Client: The target is a bacterial nucleotidyltransferase.

Target sequence: MNRRDVLSEIRNLKLPAGEYIVVGGAALAARGIRDTDDIDIVVTQSLFAELERAGWALKIRPNGKPGLHRGRVEAYLDVNCGDFERSTPWLLAHAELVDEIPVIDLETLARFKAGYGREKDVQDLRLIAKHLLMKDAAGEGAA

Starting binder sequence: QSSDRLDELLKLFDDAFDRLEEVRKKGGSPISAKYLEELFDEFVALARGKMSEEEFMSFLDSFLDEIRENNQ

The two are predicted to dock like this:
């Protein structure tokens, strides 16, 4: 899924404003940084309950935390990794809008990926750094 | 407009990550999230003109020495 696929899939879910944020590889895809196979979202407790009632399948993660999934979309209550934590209300308050879709900011995403530290996460740190550098060189951060 | 400076900054970042990966693989201990985060933050500071290349190289030398000490 490229940027267009990710943004279209999320819009089609018709999720309530202020109750979710796109994270993980989908946040990179939404910015055109790389493609993703899945869409990860962090949701409020209220939206989590609503999705479960709507028939999203409950799946217990290896770390014991609950997740919901439907097709390629997974919803979590948090994405904390022990080495780096941000509350869901904090993520929602600091969300960046990408074509009206709430997406985690790249610096916070980089901190989560550093916390996970798998080979793929380290490669994503390189991609994020390159993207931020090219954005600053274009003068977008200076205005 | 691409610049040779942009390419050089990306090379410095990649070299720093490659050296970090070498320490990680040889040490057998995982690199802590803190060390990856500090390297990333300092590279962003370099890229945004808040740090000179000389300052970044001094940071990198001290940073990698600290990682080796903590990871054996």
């Amino acid at each position: 899924m490229n940027r267009r696929d990710v943004l279209s899939e999320i819009r089609n879910l018709k999720l309530p404003a202020g109750e979710y944020i796109v994270v993980g590889g989908a946040a990179l895809a939404a910015r055109g940084i790389r493609d993703t196979d899945d869409i990860d979202i962090v949701v409020t407790q209220s939206l989590f309950a609503e999705l479960e009632r709507a028939g999203w399948a409950l799946k217990i993660r290896p770390n014991g935390k609950p997740g919901l999934h439907r097709g390629r979309v997974e919803a979590y209550l948090d994405v904390n990794c022990g080495d780096f934590e941000r509350s869901t209300p904090w993520l929602l308050a600091h969300a960046e809008l990408v074509d009206e879709i709430p997406v985690i900011d790249l610096e916070t995403l980089a901190r989560f990926k550093a916390g996970y530290g798998r080979e793929k996460d380290v490669q994503d740190l390189r991609l994020i750094a390159k993207h931020l550098l090219m954005k600053d060189a274009a003068g977008e951060g200076a205005a | 407009q691409s610049s040779d400076r942009l390419d050089e900054l990306l090379k410095l970042f990649d070299d720093a990550f490659d050296r970090l990966e070498e320490v990680r693989k040889k040490g057998g201990s995982p690199i802590s999230a803190k060390y990856l985060e500090e390297l990333f933050d300092e590279f962003v500071a370099l890229a945004r003109g808040k740090m000179s290349e000389e300052e970044f190289m001094s940071f990198l030398d001290s940073f990698l020495d600290e990682i080796r000490e903590n990871n054996q």

Consultant: Every structure and binding outcome here is a prediction, and none is measured.

Client: The binder's Val44 only grazes the target's Glu107. What does Val44→Ala do to binding?

Consultant: It weakens predicted binding, so the starting design stays. Ala44 makes no stable contact with the target, which suggests that even the marginal bulk of valine is useful here.

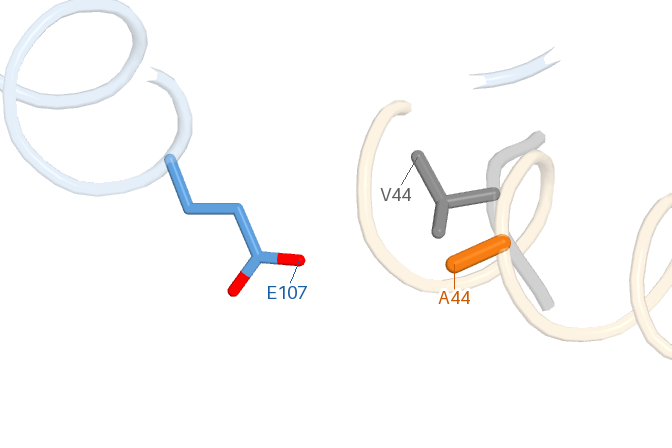
Val44→Ala beside target Glu107, with the old side chain in gray, the new one in orange and the target's residues in blue. In every panel, a dashed line is a polar contact in that particular model; the description keeps to bonds found in a majority of the models.

Client: Glu37, on the binder's second helix, forms a salt bridge with target Arg111. Does Glu37→Arg raise, lower or preserve binding?

Consultant: It is predicted to preserve it, and the edit is not kept. Arg37 pairs with target Asp83 and rests on Ala114, but brings its positive charge near Arg111. Binder Phe43 also loses contact with target Ala129. The gains and losses may cancel.

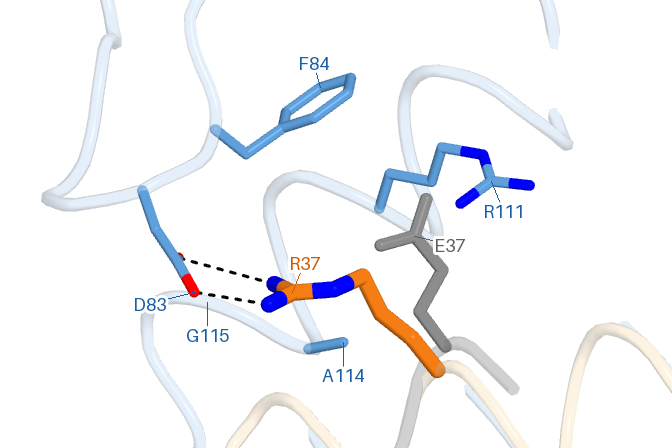
Glu37→Arg with target Asp83, Arg111 and Ala114.

Client: Binder Phe40 sits against target Ala110, Ile128 and Ala129. Would the Phe40→Tyr mutant hurt the binder's grip?

Consultant: Yes, it is expected to weaken binding. Tyr40 keeps both alanine contacts but loses Ile128, and the salt bridge from binder Arg48 to target Glu107 disappears. The added hydroxyl probably suits this nonpolar patch poorly.

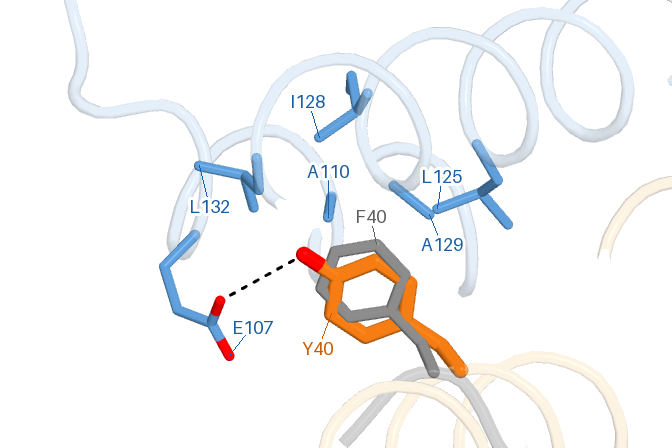
Phe40→Tyr among target Ala110, Ile128 and Ala129.

Client: Binder Phe17 lies on target Val122, Leu125 and Arg126, while binder Ala33 touches target Asp83. What's the binding outcome of Phe17→Tyr + Ala33→Glu?

Consultant: A large predicted reduction, with no reliable placement of the binder. Burying a hydroxyl could be costly, as could putting a negative charge near Asp83, but this mutant cannot separate the two.

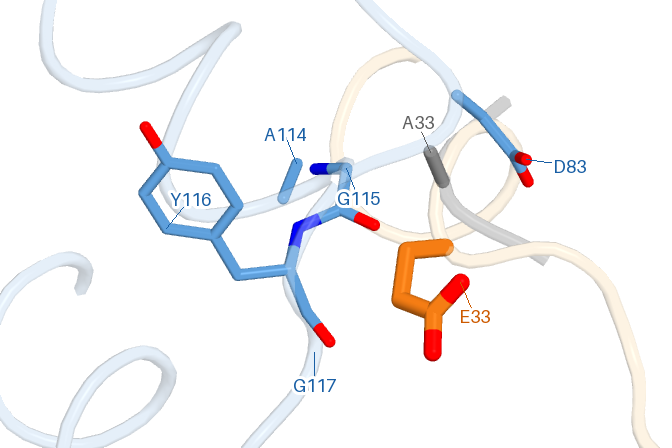
Ala33→Glu with target Asp83, Ala114 and Gly115.

Client: Does Ala33→Leu, replacing that same alanine beside target Asp83, strengthen binding?

Consultant: No, modelled binding gets weaker. The binder's position is too uncertain to read contacts from, though one possibility is that leucine needs more room than this spot offers.

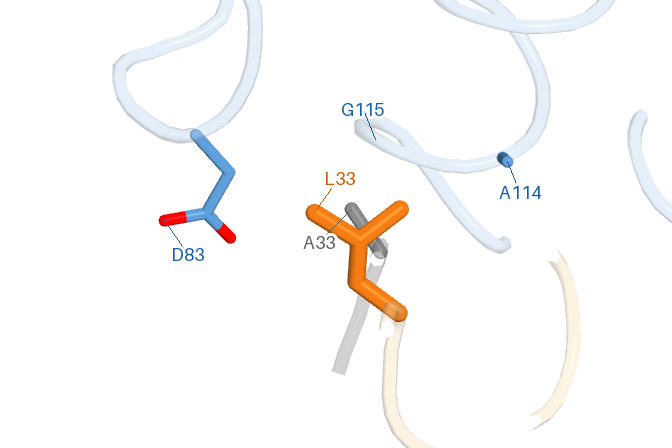
Ala33→Leu with target Asp83, Ala114 and Gly115.

Client: Binder Leu36 contacts target Ala114 and Val122, and binder Phe40 covers target Ala110, Ile128 and Ala129. Does Leu36→Tyr + Phe40→Val cost us anything in binding?

Consultant: Yes, predicted binding drops, and the way the partners meet becomes unclear. Tyrosine may crowd one site while valine underfills the other, but neither edit can be blamed individually.

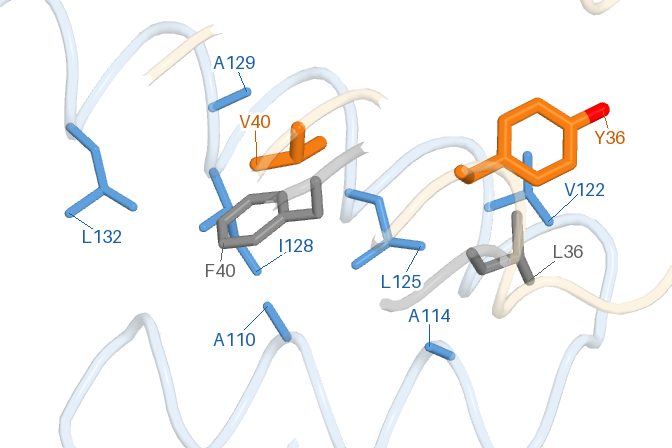
Leu36→Tyr + Phe40→Val with target Ala110, Ala114, Val122, Ile128 and Ala129.

Client: Back to binder Glu37 and its salt bridge with target Arg111. What does Glu37→Asn do to binding?

Consultant: It greatly strengthens predicted binding, making this the best design so far. Asn37 hydrogen-bonds to Arg111. A short, neutral side chain may fit here better than the longer, charged glutamate or arginine, especially as binder Asp41 already pairs with Arg111. The gain comes even though binder Glu21 now sits near the like-charged target Glu119.

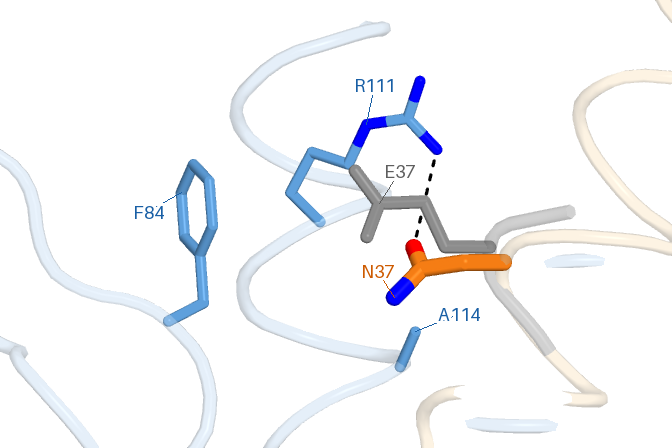
Glu37→Asn with target Phe84, Arg111 and Ala114.

Client: We carry Asn37 forward, then. Arg24, on the binder's first helix, has no lasting contact with the target. Does Arg24→Gln raise, lower or preserve binding?

Consultant: It lowers computed binding sharply. Gln24 makes no lasting contact either, and binder Glu21 is no longer close to target Glu119, which ought to help. The contacts don't explain this loss.

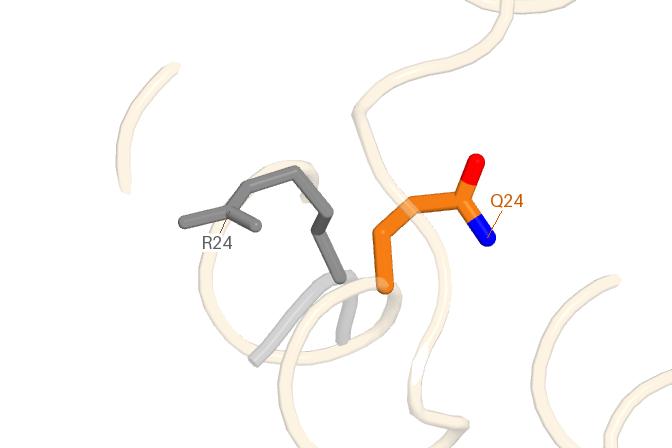
Arg24→Gln, with the old binder laid onto the new pose and no target residue near enough to draw.

Client: Binder Leu6 rests on target Leu133, Met134 and Ala137. Binder Asp14 forms salt bridges with target Arg126 and Lys130, and also leans on that lysine. Would Leu6→Phe + Asp14→Glu hurt the grip?

Consultant: Yes, it is predicted to weaken binding greatly. Phe6 touches the same three residues, but Glu14 holds only Arg126. Losing Lys130 is a plausible cause, although the bulkier ring could also contribute.

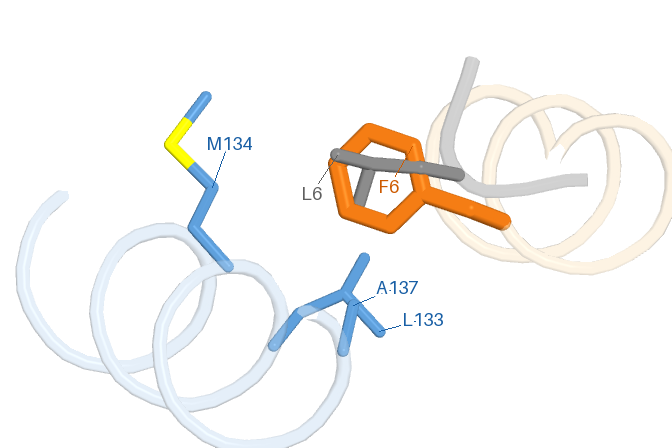
Leu6→Phe with target Leu133, Met134 and Ala137.

Client: In the best design so far, binder Leu36 and Phe40 both touch target Leu125 as well as their earlier partners. What's the binding outcome of Leu36→Val + Phe40→Leu?

Consultant: A steep reduction in modelled binding, with no trustworthy arrangement of the complex. Both replacements are nonpolar but smaller, so hydrophobic character alone seems insufficient for this pair of positions.

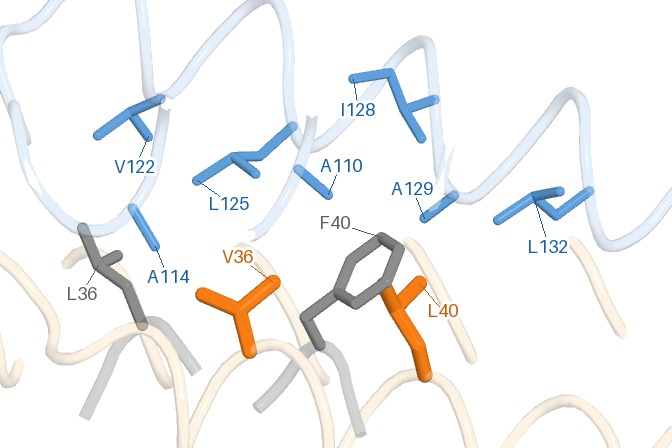
Leu36→Val + Phe40→Leu with target Ala110, Ala114, Val122, Leu125 and Ile128.

Client: Binder Leu9 touches target Leu133, and binder Leu36 spans target Ala114, Val122 and Leu125. Does Leu9→Met + Leu36→Ala strengthen binding?

Consultant: No, predicted binding gets much weaker. Met9 still reaches Leu133, whereas Ala36 merely brushes Ala114. The lost packing at position 36 is the likelier cause, though the edits are not separated here.

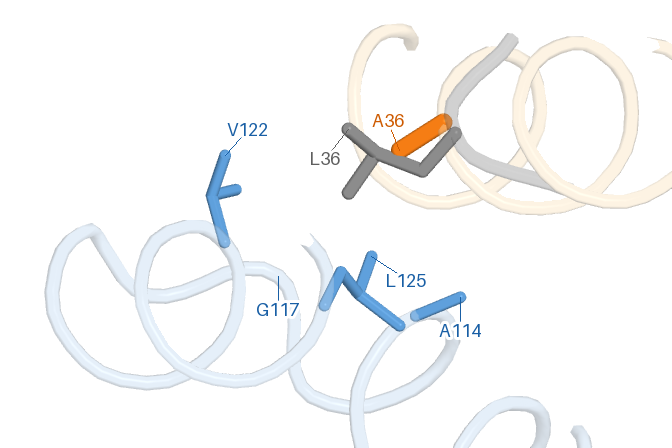
Leu36→Ala with target Ala114, Val122 and Leu125.

Client: Does Leu36→Met alone, on that same three-residue patch, cost us anything?

Consultant: Yes, a great deal of predicted binding. Met36 keeps all three partners. Elsewhere, binder Phe13 trades target Leu133 for Arg126, and binder Phe43 picks up Leu133. These shifts don't clearly account for so large a loss, but leucine's branched shape may seat the helix better than flexible methionine does.

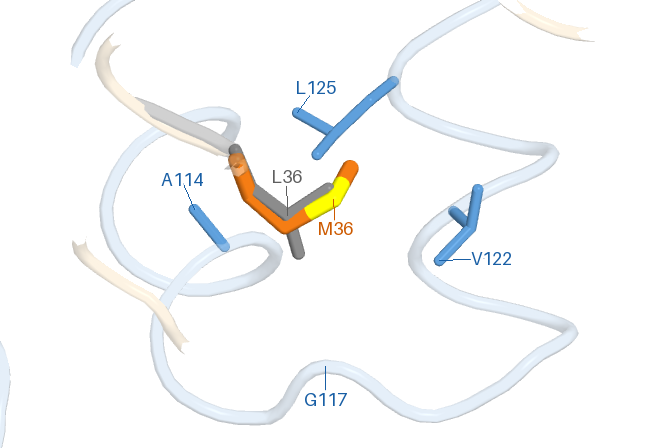
Leu36→Met with target Ala114, Val122 and Leu125.

Client: Binder Asp14 bridges target Arg126 and Lys130. What does Asp14→Glu do by itself?

Consultant: It weakens computed binding. Glu14 keeps the salt bridge to Arg126 and lets go of Lys130. The charge is unchanged, so the extra carbon probably moves the carboxylate away from the spot where it can serve both partners.

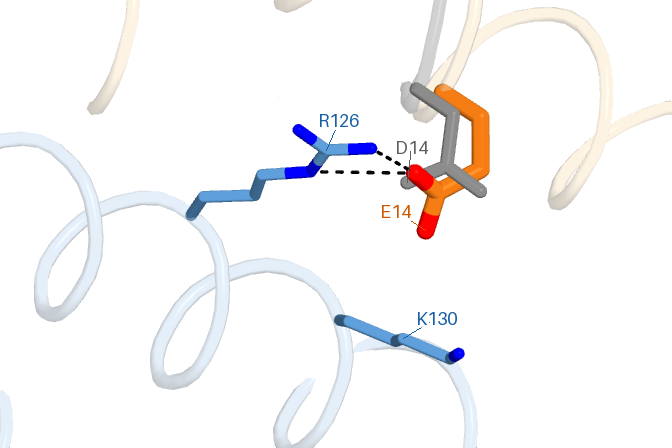
Asp14→Glu with target Arg126 and Lys130.

Client: Binder Val44 now just skims target Leu132, and binder Ala47 sits on target Leu133. Does Val44→Met + Ala47→Ile raise, lower or preserve binding?

Consultant: It raises predicted binding by a wide margin, and this becomes the best design so far. Met44 settles against Leu132, while Ile47 reaches target Leu132, Leu133 and Asp136. The larger nonpolar side chains probably fill space left open along this target helix. The credit belongs to the pair, since neither edit appears alone.

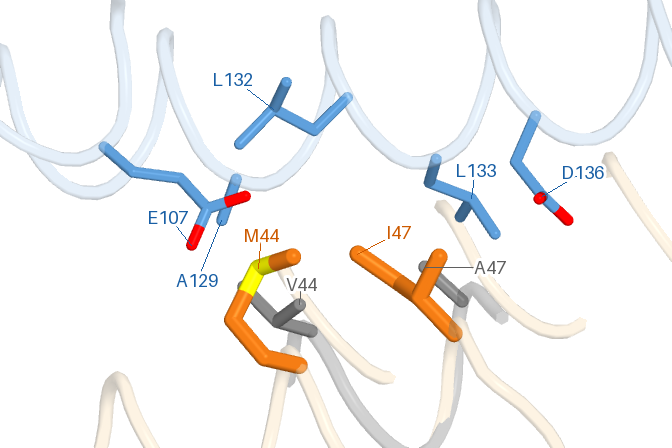
Val44→Met + Ala47→Ile with target Leu132, Leu133 and Asp136.

Client: With Met44 and Ile47 kept too, binder Ala33 lightly touches target Ala114 and Gly115. Would the Ala33→Lys mutant hurt the grip?

Consultant: Yes, binding is expected to be much weaker. Yet Lys33 lies against target Asp83 and Gly115, forming a salt bridge with the first and a hydrogen bond to the backbone of the second. Those contacts don't explain the drop. Since leucine also fares worse here, as does the mutant containing glutamate, the position may need a small residue.

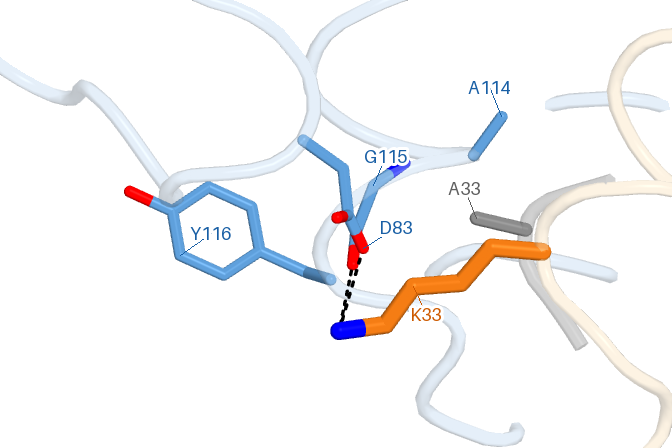
Ala33→Lys with target Asp83, Ala114 and Gly115.

Client: Binder Asp14 still pairs with target Arg126 and Lys130. What's the binding outcome of Asp14→Glu in this background?

Consultant: A large predicted reduction. Glu14 again keeps only Arg126. Binder Phe17 also loses target Val122, binder Phe13 moves from target Leu133 to Arg126, and binder Phe43 gains Leu133. The repeated loss of Lys130 supports the idea that aspartate's shorter reach matters.

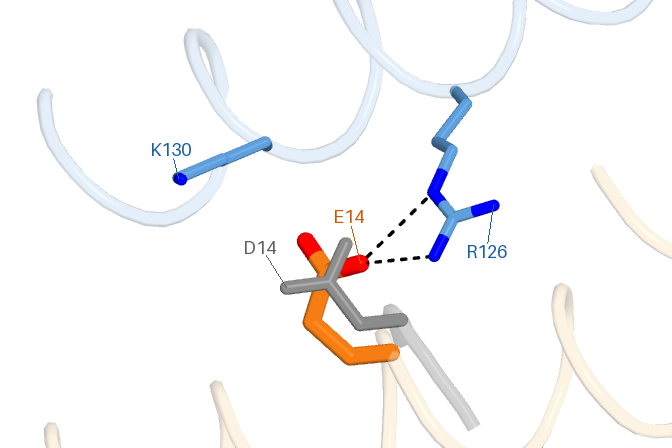
Asp14→Glu shown beside target Arg126 and Lys130.

Client: Which design comes out best overall?

Consultant: The one carrying Glu37→Asn + Val44→Met + Ala47→Ile. It is predicted to bind far better than the starting design, and its interface is modelled with confidence.

Final sequence: QSSDRLDELLKLFDDAFDRLEEVRKKGGSPISAKYLNELFDEFMALIRGKMSEEEFMSFLDSFLDEIRENNQ

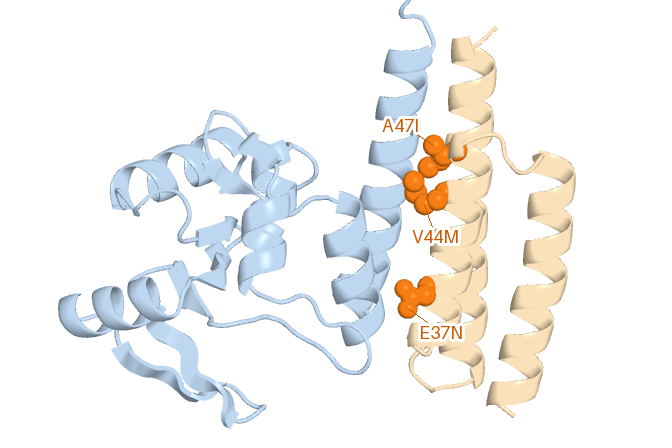
The whole final complex, with the target in pale blue, the binder in pale orange and the side chains that differ from the start as orange spheres.

Client: So what does this target want from a binder?

Consultant: The predictions favor a closely fitted nonpolar core. On the binder's first helix, Leu6, Leu9, Leu10 and Phe13 gather around target Leu133, while binder Phe17 covers target Val122, Leu125 and Arg126. On the second helix, they favor leucine at 36, phenylalanine at 40, and the larger Met44 and Ile47 together against target Leu132 and Leu133.

Around that core, they favor well-placed polar partners: binder Asp14 between target Arg126 and Lys130, binder Asp18 at target Arg126, binder Asn37 and Asp41 at target Arg111, and binder Arg48 at target Glu107.

In the binder, they argue against enlarging Ala33, lengthening Asp14, adding a hydroxyl to Phe40, reshaping Leu36 or shrinking position 44. They also favor keeping Arg24, although it makes no steady contact. An added salt bridge does not guarantee better predicted binding here, and side-chain size and shape appear to matter at least as much as charge.